User: The target is Caenorhabditis elegans profilin-1: MSGWNAYIDTMTAAAPSIKRCAIVGAADGSVWARTEADNVFKASEEELKTFVALFNDVTQVPAKGADIEGVHYVVPRTEESLIFGKKENTGFFAVKTKSAVLIAVYEGPNEVAAQVRKAVESMQTYLNNAGY

The starting binder is a nanobody: EVQLVESGGGLVQPGGSLTLSCAASGFTFDDYALAWYRQAPGKKRELVAGISSGGDTVYMDSVKGRFTISRDNAKNSVYLQMNSLRAEDTAVYYCAAPSWEGYGFDYWGQGTLVTVSS

Predicted starting complex, target first:
């Protein structure tokens, strides 16, 4: 049952600028897998519950931004299954699947952001096709 | 047509203050976050400050406490108050807005030059 960790490895290999990432349950923010060891994704259960609930109405998110790992990000805009945020030279992408939310935290300028989104969206597609 | 027009740049001595302004048009200003970026010669653009549609702010660490971003939705304008300016703040400053299809702040004005020099 280590298949979820393989998806973490796939995303981080696809976009090296990803520093930390996680797969969490869309209903409750429970952690299915995350980066560990030197790159631990450190979001609390309470923060993750709050974060995944943002996907219930993404149109509200740009008004107040979003918090991940205790860091507040400005959210420039959203899409139906996508929230992304910016702070300084860092950012995050989060996408929703049928059952999960994929979260990737990265460093780099806007040019790097497209690589990160591509990695996360590729995994979104795989999980959706597998019924997740 | 999205337009972002920066103004207020100039020459200022170290420790001085300057207010940058950005007039925006061509989109529903109230719905979007806005940002100030800067680019020094030979360097990549970096995000200096961002402000959400609801007024929440973020700053790069080196300008925290010295710079304040604000917005006036009635005037479709965003501002950057810059205090305690340093030589390292010398750059072209850009107002930025998100594009519909981009994944960041992808619309830019022409920029306004800030030079901090004695």
């Amino acid at each position: 049952m280590s298949g979820w960790n393989a998806y973490i490895d796939t995303m981080t290999a696809a976009a090296p600028s990803i520093k930390r990432c996680a797969i969490v349950g869309a209903a409750d923010g429970s952690v299915w897998a995350r980066t560990e060891a030197d790159n631990v994704f450190k979001a609390s259960e309470e923060e993750l519950k709050t974060f995944v609930a943002l996907f219930n109405d993404v149109t509200q998110v740009p008004a107040k931004g979003a918090d991940i790992e205790g860091v507040h990000y400005v959210v420039p805009r959203t899409e139906e299954s996508l929230i992304f945020g910016k702070k300084e030279n860092t950012g995050f992408f989060a996408v929703k699947t049928k059952s999960a939310v994929l979260i990737a935290v990265y460093e780099g300028p806007n040019e790097v952001a497209a690589q990160v989104r591509k990695a996360v969206e590729s995994m979104q597609t795989y999980l959706n096709n597998a019924g997740y | 047509e999205v337009q972002l027009v920066e103004s207020g740049g100039g020459l200022v001595q170290p420790g001085g203050s300057l207010t940058l302004s950005c007039a925006a048009s061509g989109f529903t200003f109230d719905d979007y976050a806005l940002a100030w970026y800067r680019q020094a010669p030979g360097k990549k653009r970096e995000l200096v400050a961002g402000i959400s549609s609801g007024g929440d702010t973020v700053y790069m660490d080196s300008v925290k406490g010295r710079f304040t971003i604000s917005r006036d939705n009635a005037k479709n304008s965003v501002y950057l108050q810059m205090n305690s300016l340093r030589a390292e703040d010398t750059a072209v400053y850009y107002c930025a807005a998100p594009s519909w299809e981009g994944y960041g702040f992808d619309y830019w004005g022409q920029g306004t030059l800030v030079t901090v020099s004695s």

Which site is involved?

Model: The modelled site spans the target's helical Pro62 to Lys64, strand and loop residues from His72 to Phe93, and a helix carrying Asn110 to Arg117. Numbering is sequential along each chain, not an antibody scheme. Every structure and binding outcome here is computed rather than measured.

User: Can the W100Y candidate, altered in CDR3, out-bind the start?

Model: No, they tie, with equally poor predictions. Neither aromatic residue yields a reliable pose, and the start remains the working design.

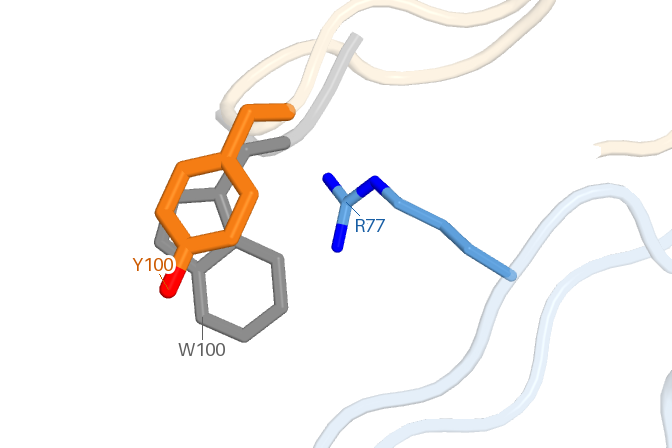
W100Y near target Arg77, with the old side chain gray, the new one orange and target residues blue. Only one of the repeated predictions is pictured each time, with dashes for its possible hydrogen bonds; the text goes by what most predictions agree on, which may be fewer bonds.

User: Good or bad for binding: W100P/G102D?

Model: Good, slightly, in the prediction, and this becomes the working design. CDR3 gains a rigid proline and an acid, but its placement remains uncertain, so contacts cannot explain the gain.

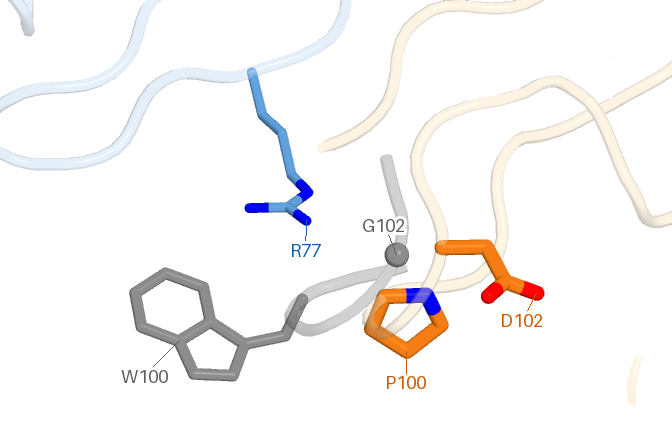
W100P/G102D with target Arg77.

User: Is binding diminished in the S99K/P100S/E101P candidate?

Model: Yes, predicted binding is diminished, so it is dropped. CDR3 becomes more positive and its proline shifts along, but neither version has a pose dependable enough to interpret.

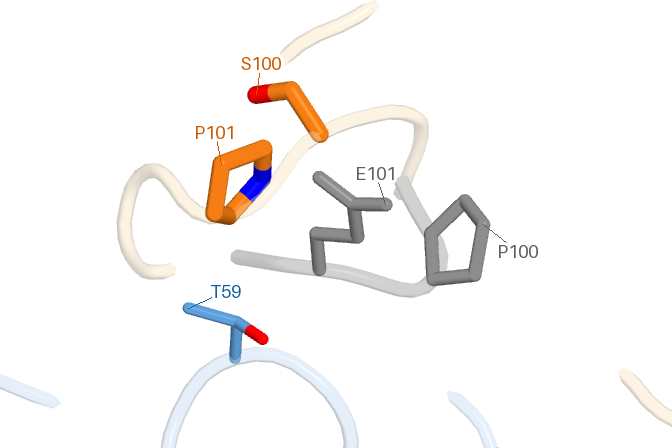
P100S/E101P with target Thr59, the old binder overlaid on the new pose.

User: Does S99T/P100G/E101G impair binding?

Model: No, predicted binding is about level, and the working design stays. Glycines should loosen CDR3, but no clear docking emerges.

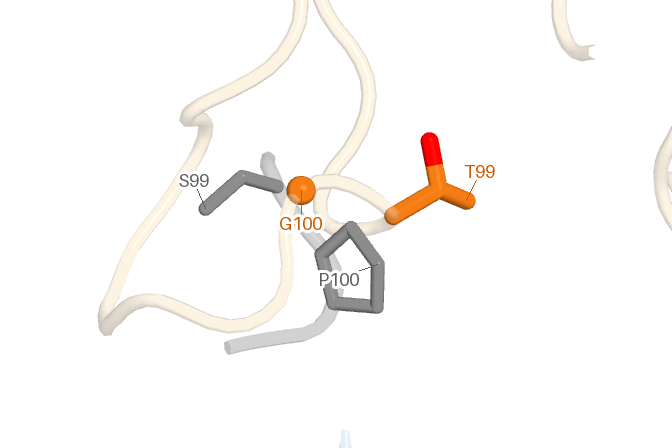
S99T/P100G, with no target residue near enough to draw.

User: If we swap in D102G/Y103W, does the binder hold on any differently?

Model: Yes, it is predicted to lose hold, and is set aside. CDR3 sheds a charge and gains a larger ring, with no trustworthy contacts before or after.

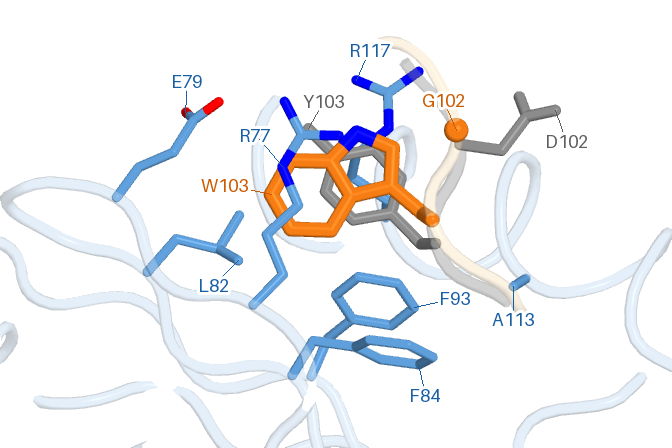
D102G/Y103W among target residues including Arg77, Phe84, Phe93 and Arg117.

User: Does Y32W/G102 restoration, that is Y32W/D102G, strengthen binding?

Model: Yes, it strengthens predicted binding and is carried forward. A definite pose now appears: the binder's Gly102 makes a backbone hydrogen bond to target Arg77, while Trp32 in CDR1 grazes target Pro76. Glycine may help the loop settle, though either substitution could be responsible.

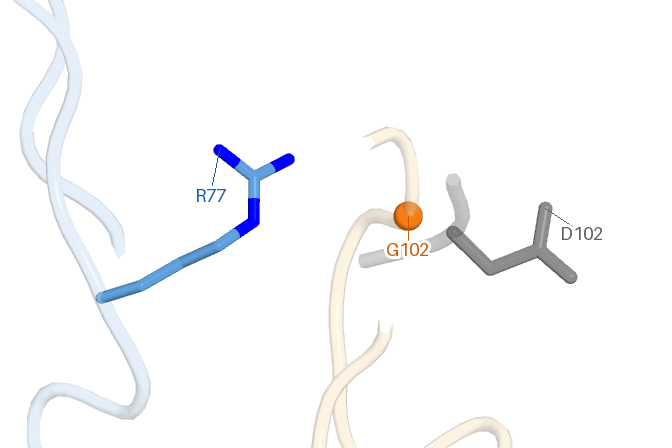
D102G beside target Arg77.

User: Can V58M/S99E out-bind the working design?

Model: No, it is predicted to fall far short, and the pose becomes uncertain. In the working design, CDR2's Val58 rests against target His72, Tyr73, Val74 and Lys87, and CDR3's Ser99 makes a backbone hydrogen bond to target Arg77. Methionine may fit that surface less well than compact valine, or glutamate may disturb the loop.

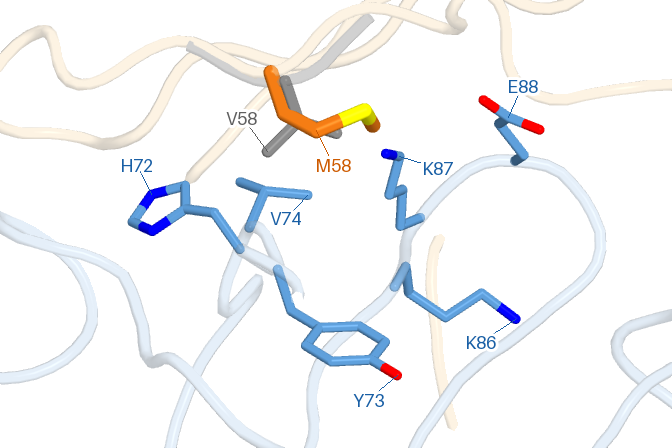
V58M with target His72 to Val74 and Lys86 to Glu88.

User: Good or bad for binding: W32Y/G102D/Y103T?

Model: Bad, by prediction, so it is not kept. Binder positions 32 and 102 retain their contacts. The binder's Tyr103 lies against target Phe93, Ala114 and Arg117, whereas the smaller threonine misses Ala114. Reduced packing may contribute, but this candidate also reverses both substitutions just adopted.

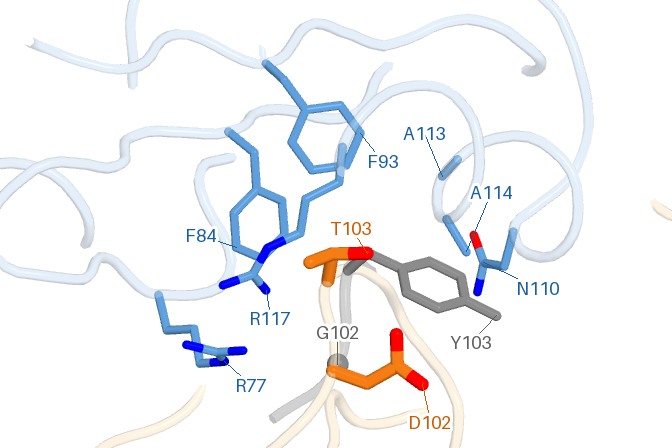
G102D/Y103T with target residues including Arg77, Phe93, Ala114 and Arg117.

User: Is binding diminished with W32Y/S99R/G102D?

Model: Yes, predicted binding is greatly diminished, and the working design stands. Binder Ser99 and Gly102 both make backbone hydrogen bonds to target Arg77; the candidate has no reliable pose, which leaves the responsible substitution unclear.

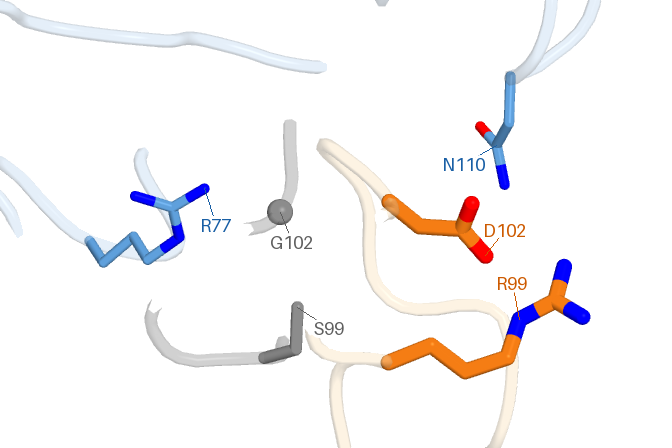
S99R/G102D with target Arg77 and Asn110.

User: Does L34M/S52G/S99T impair binding?

Model: No, it greatly improves predicted binding and becomes the working design. In CDR2, Ser52 packs against target Ala63 and hydrogen-bonds to its backbone, while Gly52 only brushes target Pro62, Ala63 and Val74. Binder position 34 has no steady contact either way, and Thr99 keeps the backbone bond to target Arg77.

Elsewhere, binder Ala33 gains a backbone-to-backbone hydrogen bond with target Pro76, and binder Pro98 settles against Arg77. Removing the side chain at 52 may let neighbouring loops seat better, although no substitution is tested alone.

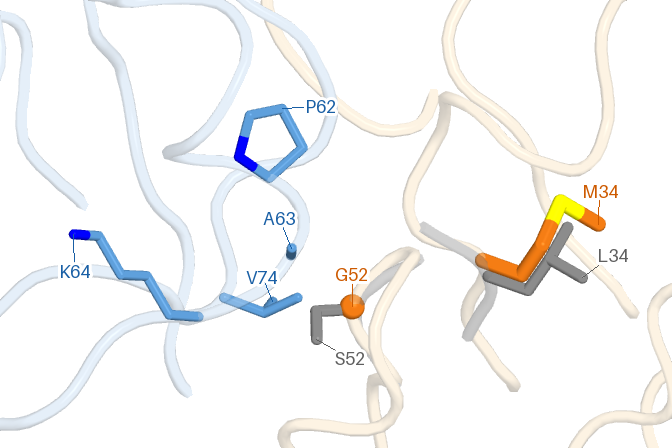
L34M/S52G with target Pro62, Ala63, Lys64 and Val74.

User: With W32T/S53Y/D56M/T57Y/E101W swapped in, does the binder hold on differently?

Model: Yes, its predicted hold weakens, so these are discarded. Binder Ser53 hydrogen-bonds to the backbones of target Pro62 and Ala63; tyrosine packs there but bonds to target Thr59 instead. Binder Met56 still meets target Lys64 but loses aspartate's hydrogen bond to His72, which binder position 57 only skims either way. Binder Thr32 loses tryptophan's light contacts, and the Ala33 bond disappears.

New backbone bonds, from binder Trp101 to target Arg77 and binder Tyr103 to target Lys86, apparently do not compensate.

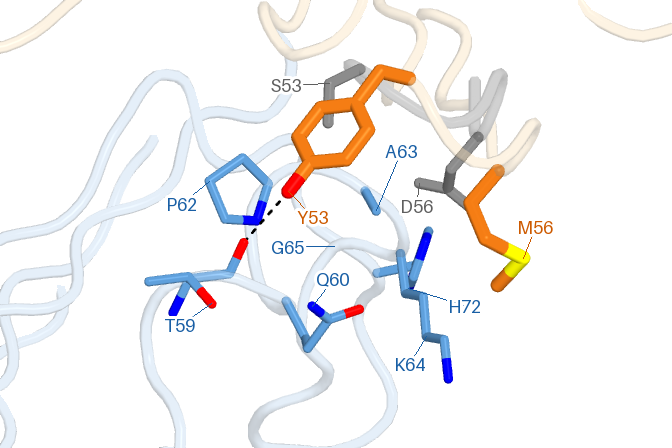
S53Y/D56M with target residues including Thr59, Pro62, Ala63, Lys64 and His72.

User: Does P100Y/Y103W/G104W/D106T strengthen binding?

Model: No, predicted binding gets far weaker, with no dependable pose, and nothing is adopted. In the working design, Pro100 makes a backbone bond to target Arg77, and Tyr103 nestles against target Leu82, Phe84, Phe93 and Arg117. Binder Gly104 and Asp106 both graze target Asn110. So much added aromatic bulk plausibly crowds CDR3 out.

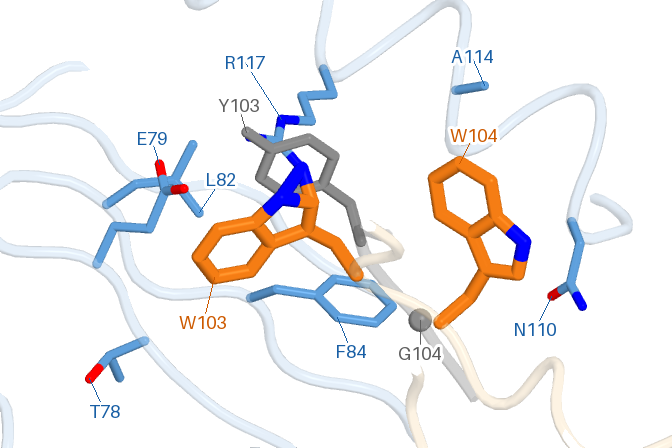
Y103W/G104W with target residues including Leu82, Phe84, Asn110 and Arg117.

User: Can D31T/W32Y/I51V/G55D/P100S out-bind the working design?

Model: Yes, the prediction says it can, and all five are kept. Binder Tyr32 packs against target Arg77, which tryptophan only brushes; a flat ring suits arginine's planar end. Binder positions 31, 51 and 55 remain in light contact, and Ser100 preserves the backbone bond to Arg77. Binder Ser53 gains packing on target Pro62, while binder Pro98 loses it on Arg77. The credit cannot be divided.

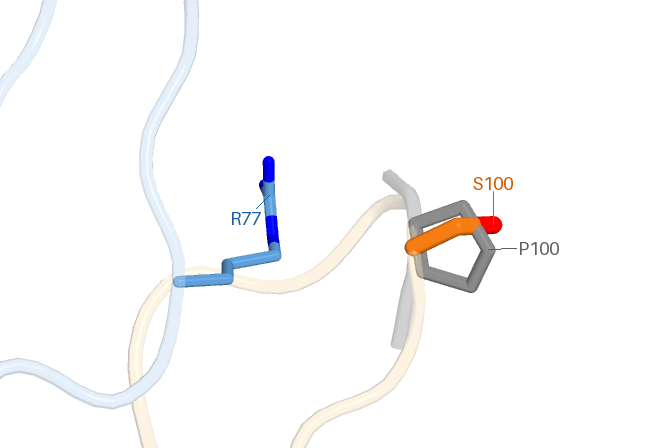
P100S beside target Arg77.

User: Good or bad for binding: S53T/T99S/S100P?

Model: Neither, as predicted binding hardly moves, so the working design stays. Binder Thr53 keeps serine's hydroxyl and its contacts with target Pro62 and Ala63. Binder positions 99 and 100 retain their backbone bonds to target Arg77, though binder Tyr59 loses one to target Lys87.

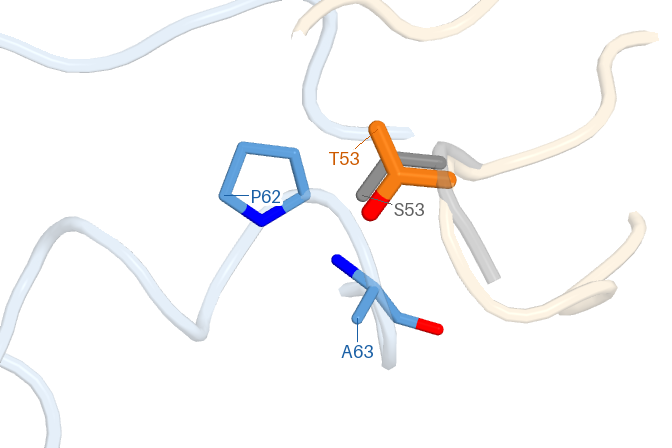
S53T with target Pro62 and Ala63.

User: Is binding diminished in the T99R/S100D/E101T candidate?

Model: No, predicted binding is undiminished but no better, so it is not adopted. Binder positions 99 and 100 still bond to target Arg77, probably because backbone bonds tolerate varied side chains. Binder position 101 trades a glancing Arg77 contact for a backbone bond to target Arg117, and binder Pro98 regains its packing on Arg77. Arginine at 99 is thus acceptable in this setting.

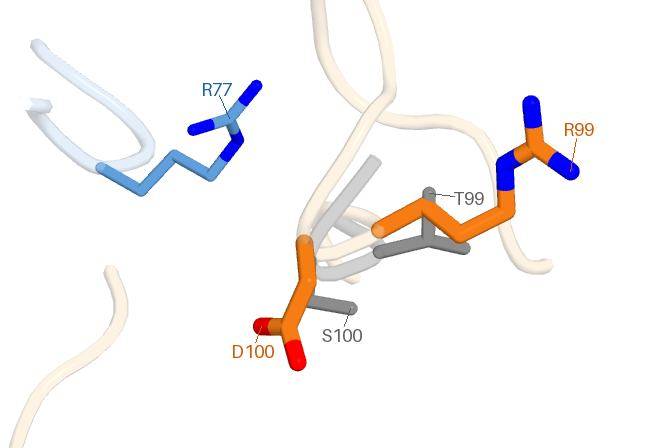
T99R/S100D beside target Arg77.

User: Which design is best overall, and what does this target want?

Model: The design from D31T/W32Y/I51V/G55D/P100S leads, with a confidently modelled interface and far better predicted binding than the start. Its net substitutions are D31T/L34M/I51V/S52G/G55D/S99T/W100S, giving: EVQLVESGGGLVQPGGSLTLSCAASGFTFDTYAMAWYRQAPGKKRELVAGVGSGDDTVYMDSVKGRFTISRDNAKNSVYLQMNSLRAEDTAVYYCAAPTSEGYGFDYWGQGTLVTVSS

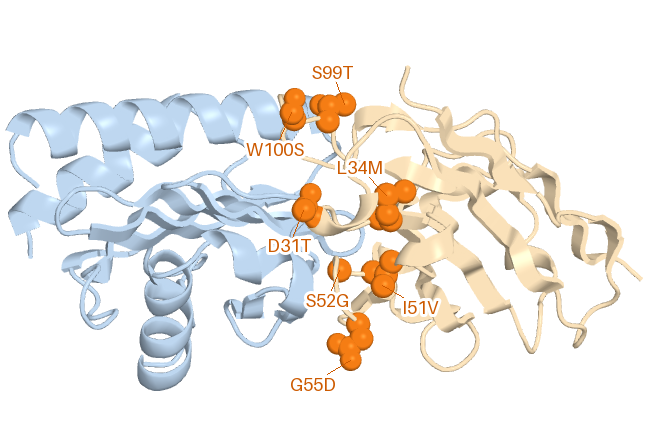
The final complex, target pale blue and binder pale orange, with side chains that differ from the start as orange spheres.

The predictions favor a CDR3 that engages target Arg77 through backbone bonds at 99, 100 and 102, with varied side chains allowed at the first two and probably glycine at the third. Binder aromatics supply packing: Tyr32 on target Arg77, Tyr103 on target Phe93, Ala114 and Arg117, and Phe105 on target Val74, Pro76 and Lys86.

In CDR2 they favor glycine at 52, a small hydroxyl residue at 53, aspartate at 56 and compact valine at 58. Unvaried binder residues also contribute: Ala33 bonds to target Pro76, Asp106 bonds to target Asn110, and framework Leu47 and Asp61 meet target Lys87 through packing and a salt bridge respectively.

They disfavor replacing binder Tyr103 with threonine or tryptophan, or putting much larger side chains at 53, 58 or 104, though these preferences are all inferred from combined substitutions.